Scientist: The target is a manganese transport regulator from Bacillales: MVISANKEKYLIEIYSNQDNEGYTRVSDLAKSLQVSVPSVSKMAKKLKDEELIEFQRYKMIKLTEKGEEVCKHLLENRHVLVQFLRYIGVDEDKVENEVKSIENTFSRDVIHLIDRFLKNTSME

The starting design is an antibody Fv: VH: QVQLVQSGAEVKKPGASVKVSCKASGYTSTRAIVEWVRQAPRQGLEWMGEINMEDGTTRLNQKFKDRVTMTRDTSTSTVYMELSSLRSEDTAVYYCARRAKAIVTFYWGQGTLVTVSS VL: DIVMTQTPLSLSVTPGQPASISCRSSQSLRNKVGLSSLYWYLHKPGQPPQLLIYEAMFRDSGVPDRFSGSGSGTDFTLKISRVEAEDVGVYYCMQRLQTPYTFGGGTKVEIK

How does it sit?

Colleague: Everything said here, structures and outcomes alike, comes from computational prediction, not measurement. H: and L: mark the heavy and light chains, each numbered sequentially; target residues have no prefix.

In CDR-H3, H:A100 and H:I103 rest against S122, while H:A102 meets Q83 and Y87. CDR-L1 supplies a salt bridge from L:R30 to E13 and places L:L35 against L75 and H79. CDR-L2 lies along that same helical stretch.

Scientist: Take H:I103L+H:Y107V+L:F58R. H:I103 touches S122, H:Y107 grazes M123, and L:F58 in CDR-L2 covers L75 and E76. Do these mutations make the binder less effective?

Colleague: Yes, far less effective than the start, by prediction. No reliable pose emerges, and the blame cannot be divided among the mutations. The start remains the incumbent, our best design so far.

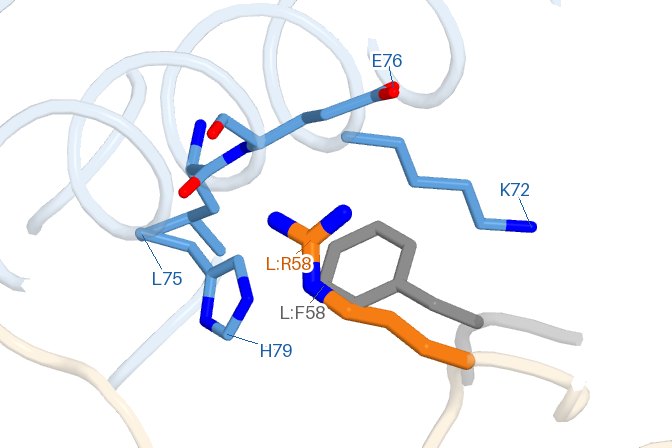
L:F58R is shown with the old side chain gray, the new one orange, and target residues K72, L75, E76 and H79 blue. Here and below, any dashes link polar atoms that lie close in one sampled model; a bond that most other predictions lack is treated as absent in the text.

Scientist: Were the binder to carry only L:F58H, changing the ring over L75 and E76, how would it fare?

Colleague: Likely far worse than the incumbent. Its placement is uncertain, but histidine is smaller and more polar than phenylalanine, so it may cover L75 poorly.

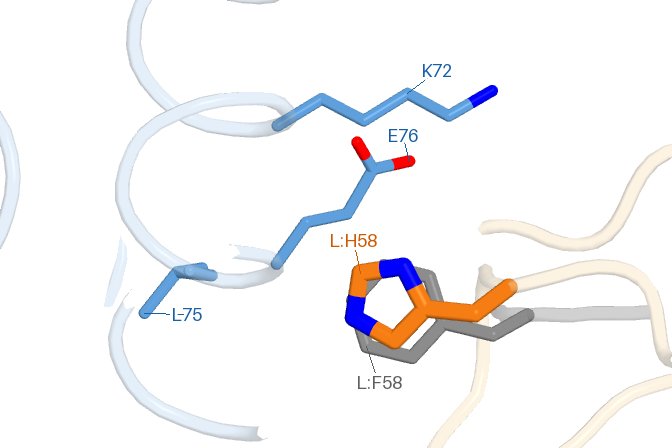
L:F58H is shown beside target residues K72, L75 and E76.

Scientist: H:A100 touches S122, H:Y107 grazes M123, and L:G34 in CDR-L1 skims S16, L75 and R78. Does H:A100Y+H:Y107V+L:G34L gain or lose affinity?

Colleague: Neither; predicted affinity is about conserved, and the incumbent stays. H:Y100 reaches Y87, T121 and S122, L:L34 meets I12 and S16, and H:V107 has no lasting contact. L:M57 also picks up K72. The added contacts bring no net benefit, though opposing effects could be cancelling.

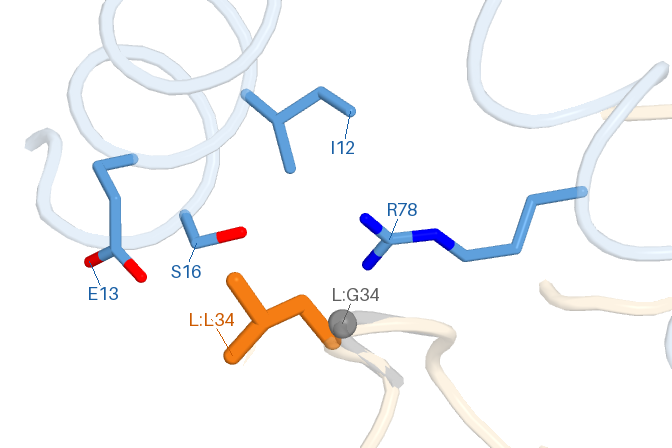
L:G34L is shown with target residues I12, E13, S16 and R78.

Scientist: Consider H:Y107F+L:V33E+L:F58K. L:V33 in CDR-L1 lies against V82 and E96, its backbone hydrogen-bonded to R78. H:Y107 brushes M123, and L:F58 covers L75 and E76. Is binding strength sacrificed?

Colleague: Yes, the predicted loss is large, with no dependable pose. Glutamate might be repelled by E96, and lysine might suit L75 poorly, but neither effect is isolated.

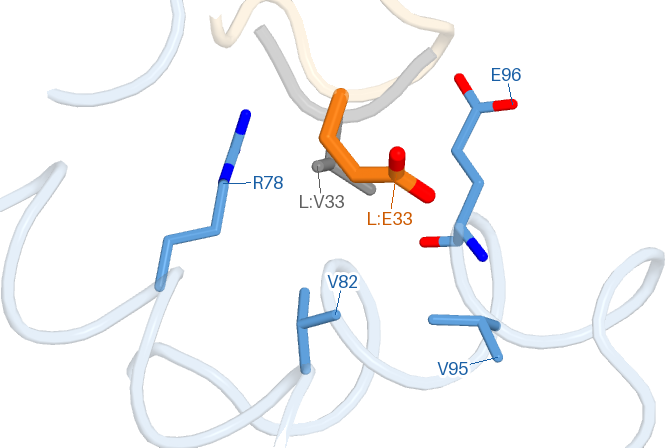
L:V33E, laid onto the earlier design's pose, is shown with target residues R78, V82, V95 and E96.

Scientist: L:E55 in CDR-L2 rests against H79. In what direction, if any, would L:E55L move binding?

Colleague: Downward, in the prediction. The new contacts are unresolved, though H79 may prefer a polar, acidic neighbor to a hydrocarbon.

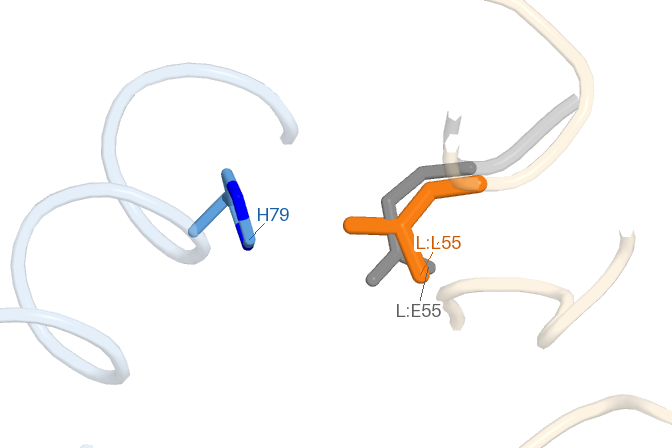
L:E55L is shown beside target residue H79.

Scientist: Does L:V33Q, replacing the valine against V82 and E96, render the binder less effective?

Colleague: Yes, it is predicted to bind less effectively. There is no trustworthy pose to inspect. A longer, polar side chain may fit poorly beside V82, which would also apply to the earlier glutamate.

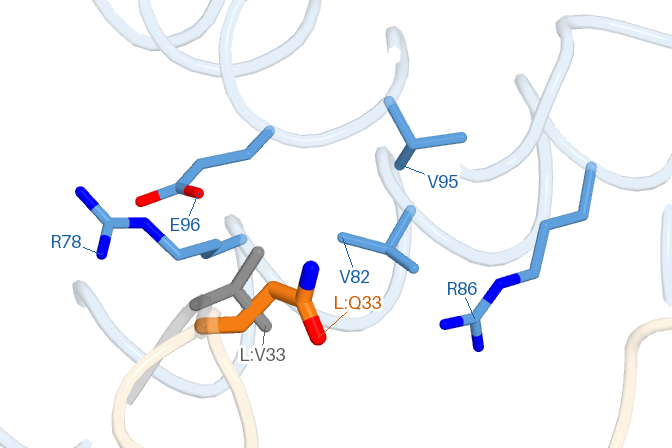
L:V33Q is shown with target residues R78, V82, R86, V95 and E96.

Scientist: With L:E55S shortening the side chain against H79, how would the binder fare?

Colleague: Likely worse than the incumbent, again without a settled pose. Since both serine and leucine fall short, polarity alone seems insufficient; glutamate's reach or charge may matter.

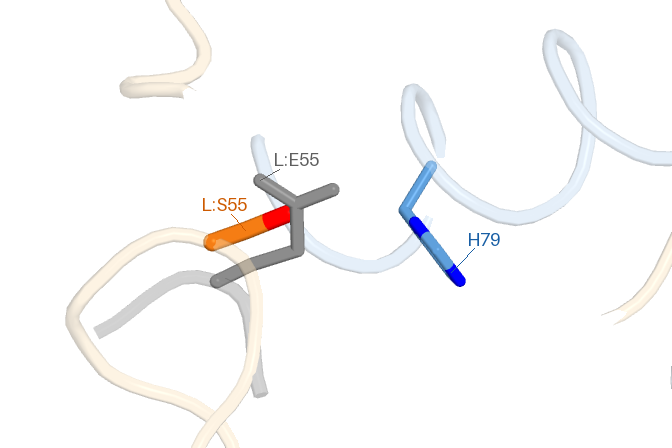
L:E55S is shown beside target residue H79.

Scientist: H:A102 touches Y87 and hydrogen-bonds to Q83 through its backbone. Explain whether H:A102R gains or loses affinity.

Colleague: It loses a great deal of predicted affinity. The mutant cannot be placed with confidence, but where the backbone approaches the target so closely, arginine may simply lack room.

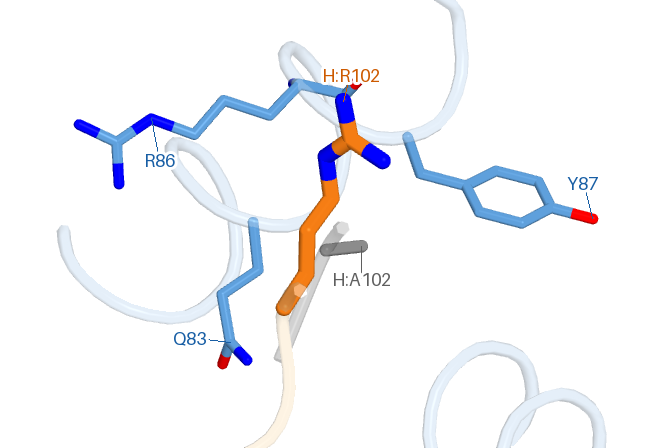
H:A102R is shown with target residues Q83, R86 and Y87.

Scientist: Next door, H:I103 leans on S122. Does H:I103F sacrifice binding strength?

Colleague: No, predicted strength improves greatly, and this mutant becomes the incumbent. Phenylalanine keeps S122 and reaches L118, suggesting that its broad ring covers hydrophobic surface that isoleucine misses. Elsewhere, L:R30 gains a hydrogen bond to S16 and L:N31 one to E96, while H:A102 loses its bond to Q83 and L:V33 leaves V82.

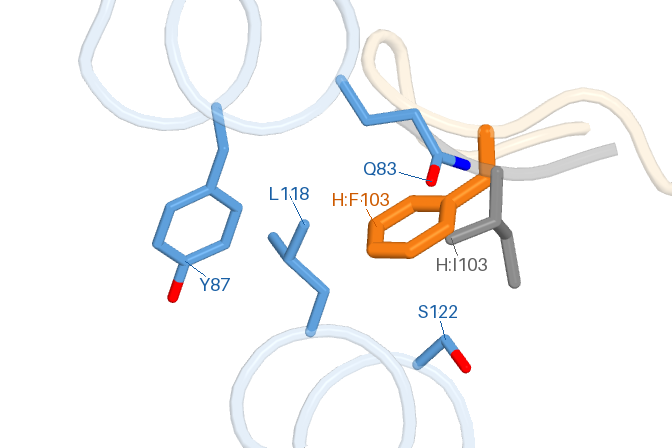
H:I103F is shown with target residues Q83, Y87, L118 and S122.

Scientist: On that background, L:M57 in CDR-L2 contacts Y15 and L75. Which way, if any, would L:M57F move binding?

Colleague: Downward, as modelled. The ring keeps Y15 but trades L75 for K72, and L:F58 loses a contact with K72. Although L:E55 gains a hydrogen bond to H79, the loop may fit the helix less snugly in this setting.

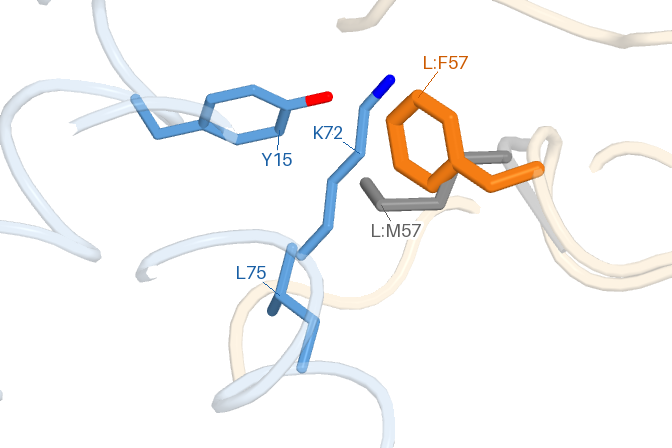
L:M57F is shown with target residues Y15, K72 and L75.

Scientist: Now H:A100R+L:G34D+L:M57F. In the incumbent, H:A100 has no stable contact, L:G34 skims I12, S16, L75 and R78, and L:M57 meets Y15 and L75. Is this mutant less effective?

Colleague: No, it is predicted to bind more effectively, and all three mutations enter the incumbent. H:R100 hydrogen-bonds to the T121 backbone. L:D34 touches I12 and forms a salt bridge with R78, despite the like charge of E13 nearby. L:F57 now holds L75 along with Y15 and K72. Hydrogen bonds also appear from H:A102 to Q83, L:E55 to H79, and L:S72 to the Y15 backbone. Since L:M57F alone does worse, its companions probably offset or accommodate it.

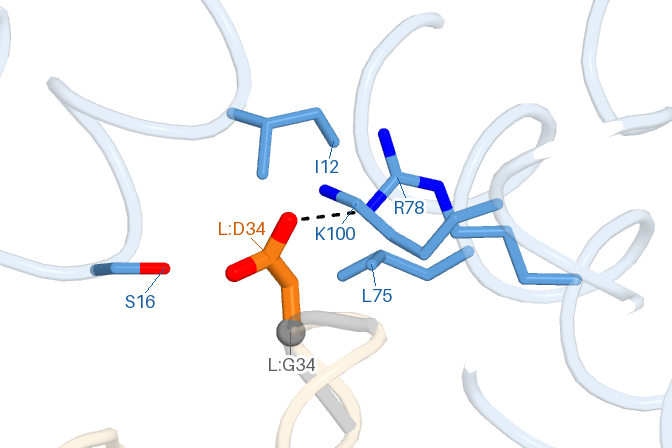
L:G34D is shown with target residues I12, S16, L75, R78 and K100.

Scientist: Suppose it carries H:R100Y+L:D34Q+L:F58A, replacing the partners of T121, of I12 and R78, and of L75 and E76, respectively. How would it fare?

Colleague: Likely far worse than the incumbent. H:Y100 finds S122 and the E124 backbone, but L:Q34 rests on S16 with no salt bridge, and L:A58 makes no consistent contact. L:R30 loses its bridge to E13, and L:N31 leaves E96. Lost charge pairing and lost hydrophobic cover could both contribute.

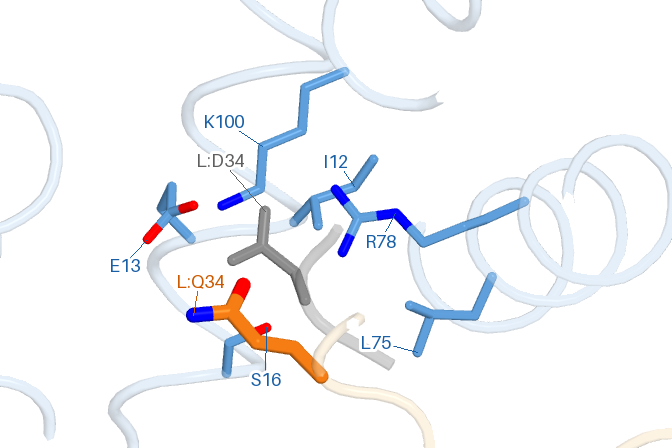
L:D34Q is shown with target residues I12, E13, S16, L75, R78 and K100.

Scientist: H:F103 now sits against Y87, L118 and S122. Does H:F103L gain or lose affinity?

Colleague: It loses heavily in predicted affinity. Leucine retains only S122, and L:N31 and L:K32 lose their hydrogen bonds to E96, although L:V33 regains V82. Leucine and isoleucine are both hydrophobic, so phenylalanine's advantage probably lies in its size and flat shape.

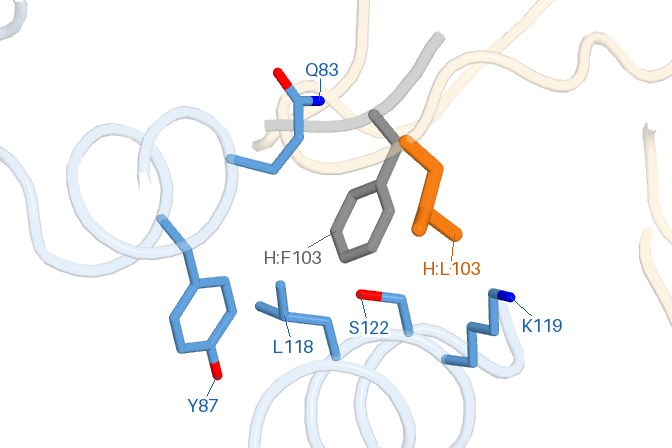
H:F103L is shown with target residues Q83, Y87, L118, K119 and S122.

Scientist: L:F58 still covers L75 and E76. Does L:F58M cost binding strength?

Colleague: No, computed strength improves, making this the incumbent. Methionine keeps both contacts and adds H79, while L:F57 gains E76; L:N31 and L:K32 give up their bonds to E96. A flexible, nonpolar chain may follow the helix better than a rigid ring, while preserving cover that small, polar or charged residues would lack.

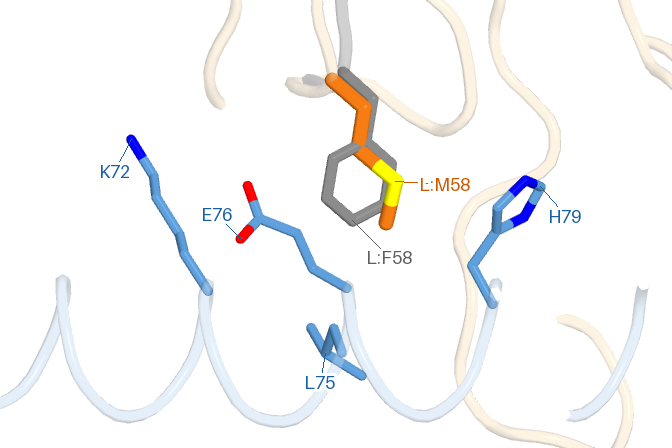
L:F58M is shown with target residues K72, L75, E76 and H79.

Scientist: H:R100 hydrogen-bonds to the T121 backbone. In what direction, if any, would H:R100A move binding?

Colleague: Predicted binding stays about where it is, so the incumbent stands. Alanine has no persistent contact, and H:R31 loses a bond to the R86 backbone, while L:N31 regains E96 and L:V33 meets V99. Arginine thus seems dispensable here. That points toward L:G34D in the earlier joint gain, although no mutant isolates it.

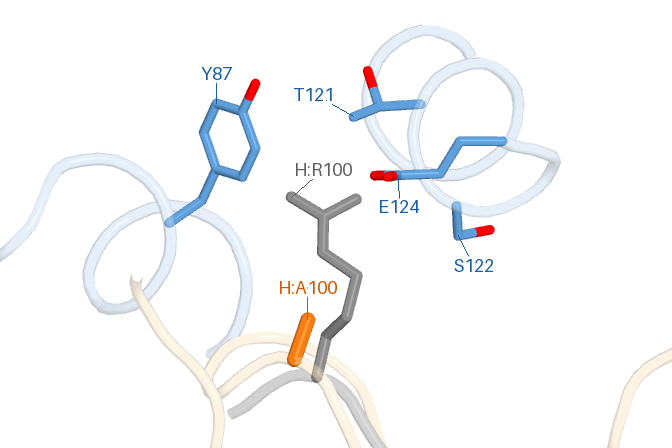
H:R100A is shown with target residues Y87, T121, S122 and E124.

Scientist: Which design ranks highest overall?

Colleague: The one carrying H:A100R+H:I103F+L:G34D+L:M57F+L:F58M. It is predicted to bind far better than the start, with a confidently modelled interface: VH: QVQLVQSGAEVKKPGASVKVSCKASGYTSTRAIVEWVRQAPRQGLEWMGEINMEDGTTRLNQKFKDRVTMTRDTSTSTVYMELSSLRSEDTAVYYCARRRKAFVTFYWGQGTLVTVSS VL: DIVMTQTPLSLSVTPGQPASISCRSSQSLRNKVDLSSLYWYLHKPGQPPQLLIYEAFMRDSGVPDRFSGSGSGTDFTLKISRVEAEDVGVYYCMQRLQTPYTFGGGTKVEIK

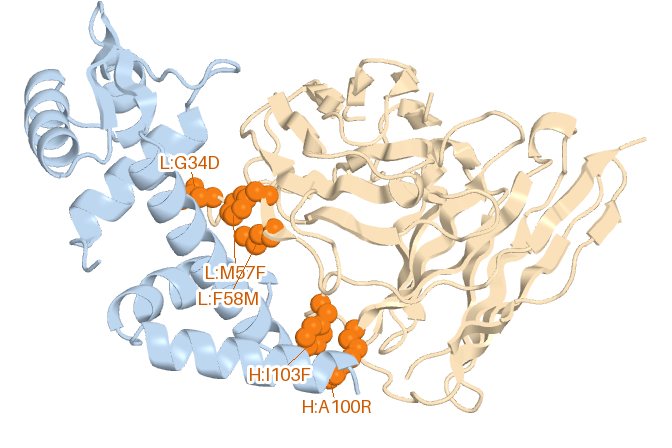
The whole final complex is shown with the target pale blue, the binder pale orange, and side chains that differ from the start as orange spheres.

Scientist: What does this target want from a binder?

Colleague: The predictions favor well-fitted nonpolar side chains at two patches: phenylalanine at H:103, spanning Y87, L118 and S122, and methionine at L:58, along L75, E76 and H79. They also favor keeping a small alanine at H:102, a compact valine at L:33 beside V82, and glutamate at L:55.

Aspartate at L:34 pairs plausibly with R78, but it and phenylalanine at L:57 are supported only in combination. H:100 appears tolerant, with alanine and arginine ranking alike.

The changes they disfavor are arginine at H:102, smaller aliphatic residues at H:103, glutamine at L:33, leucine or serine at L:55, and histidine at L:58. Charged residues or alanine at L:58 also look risky, though they appear only alongside other mutations.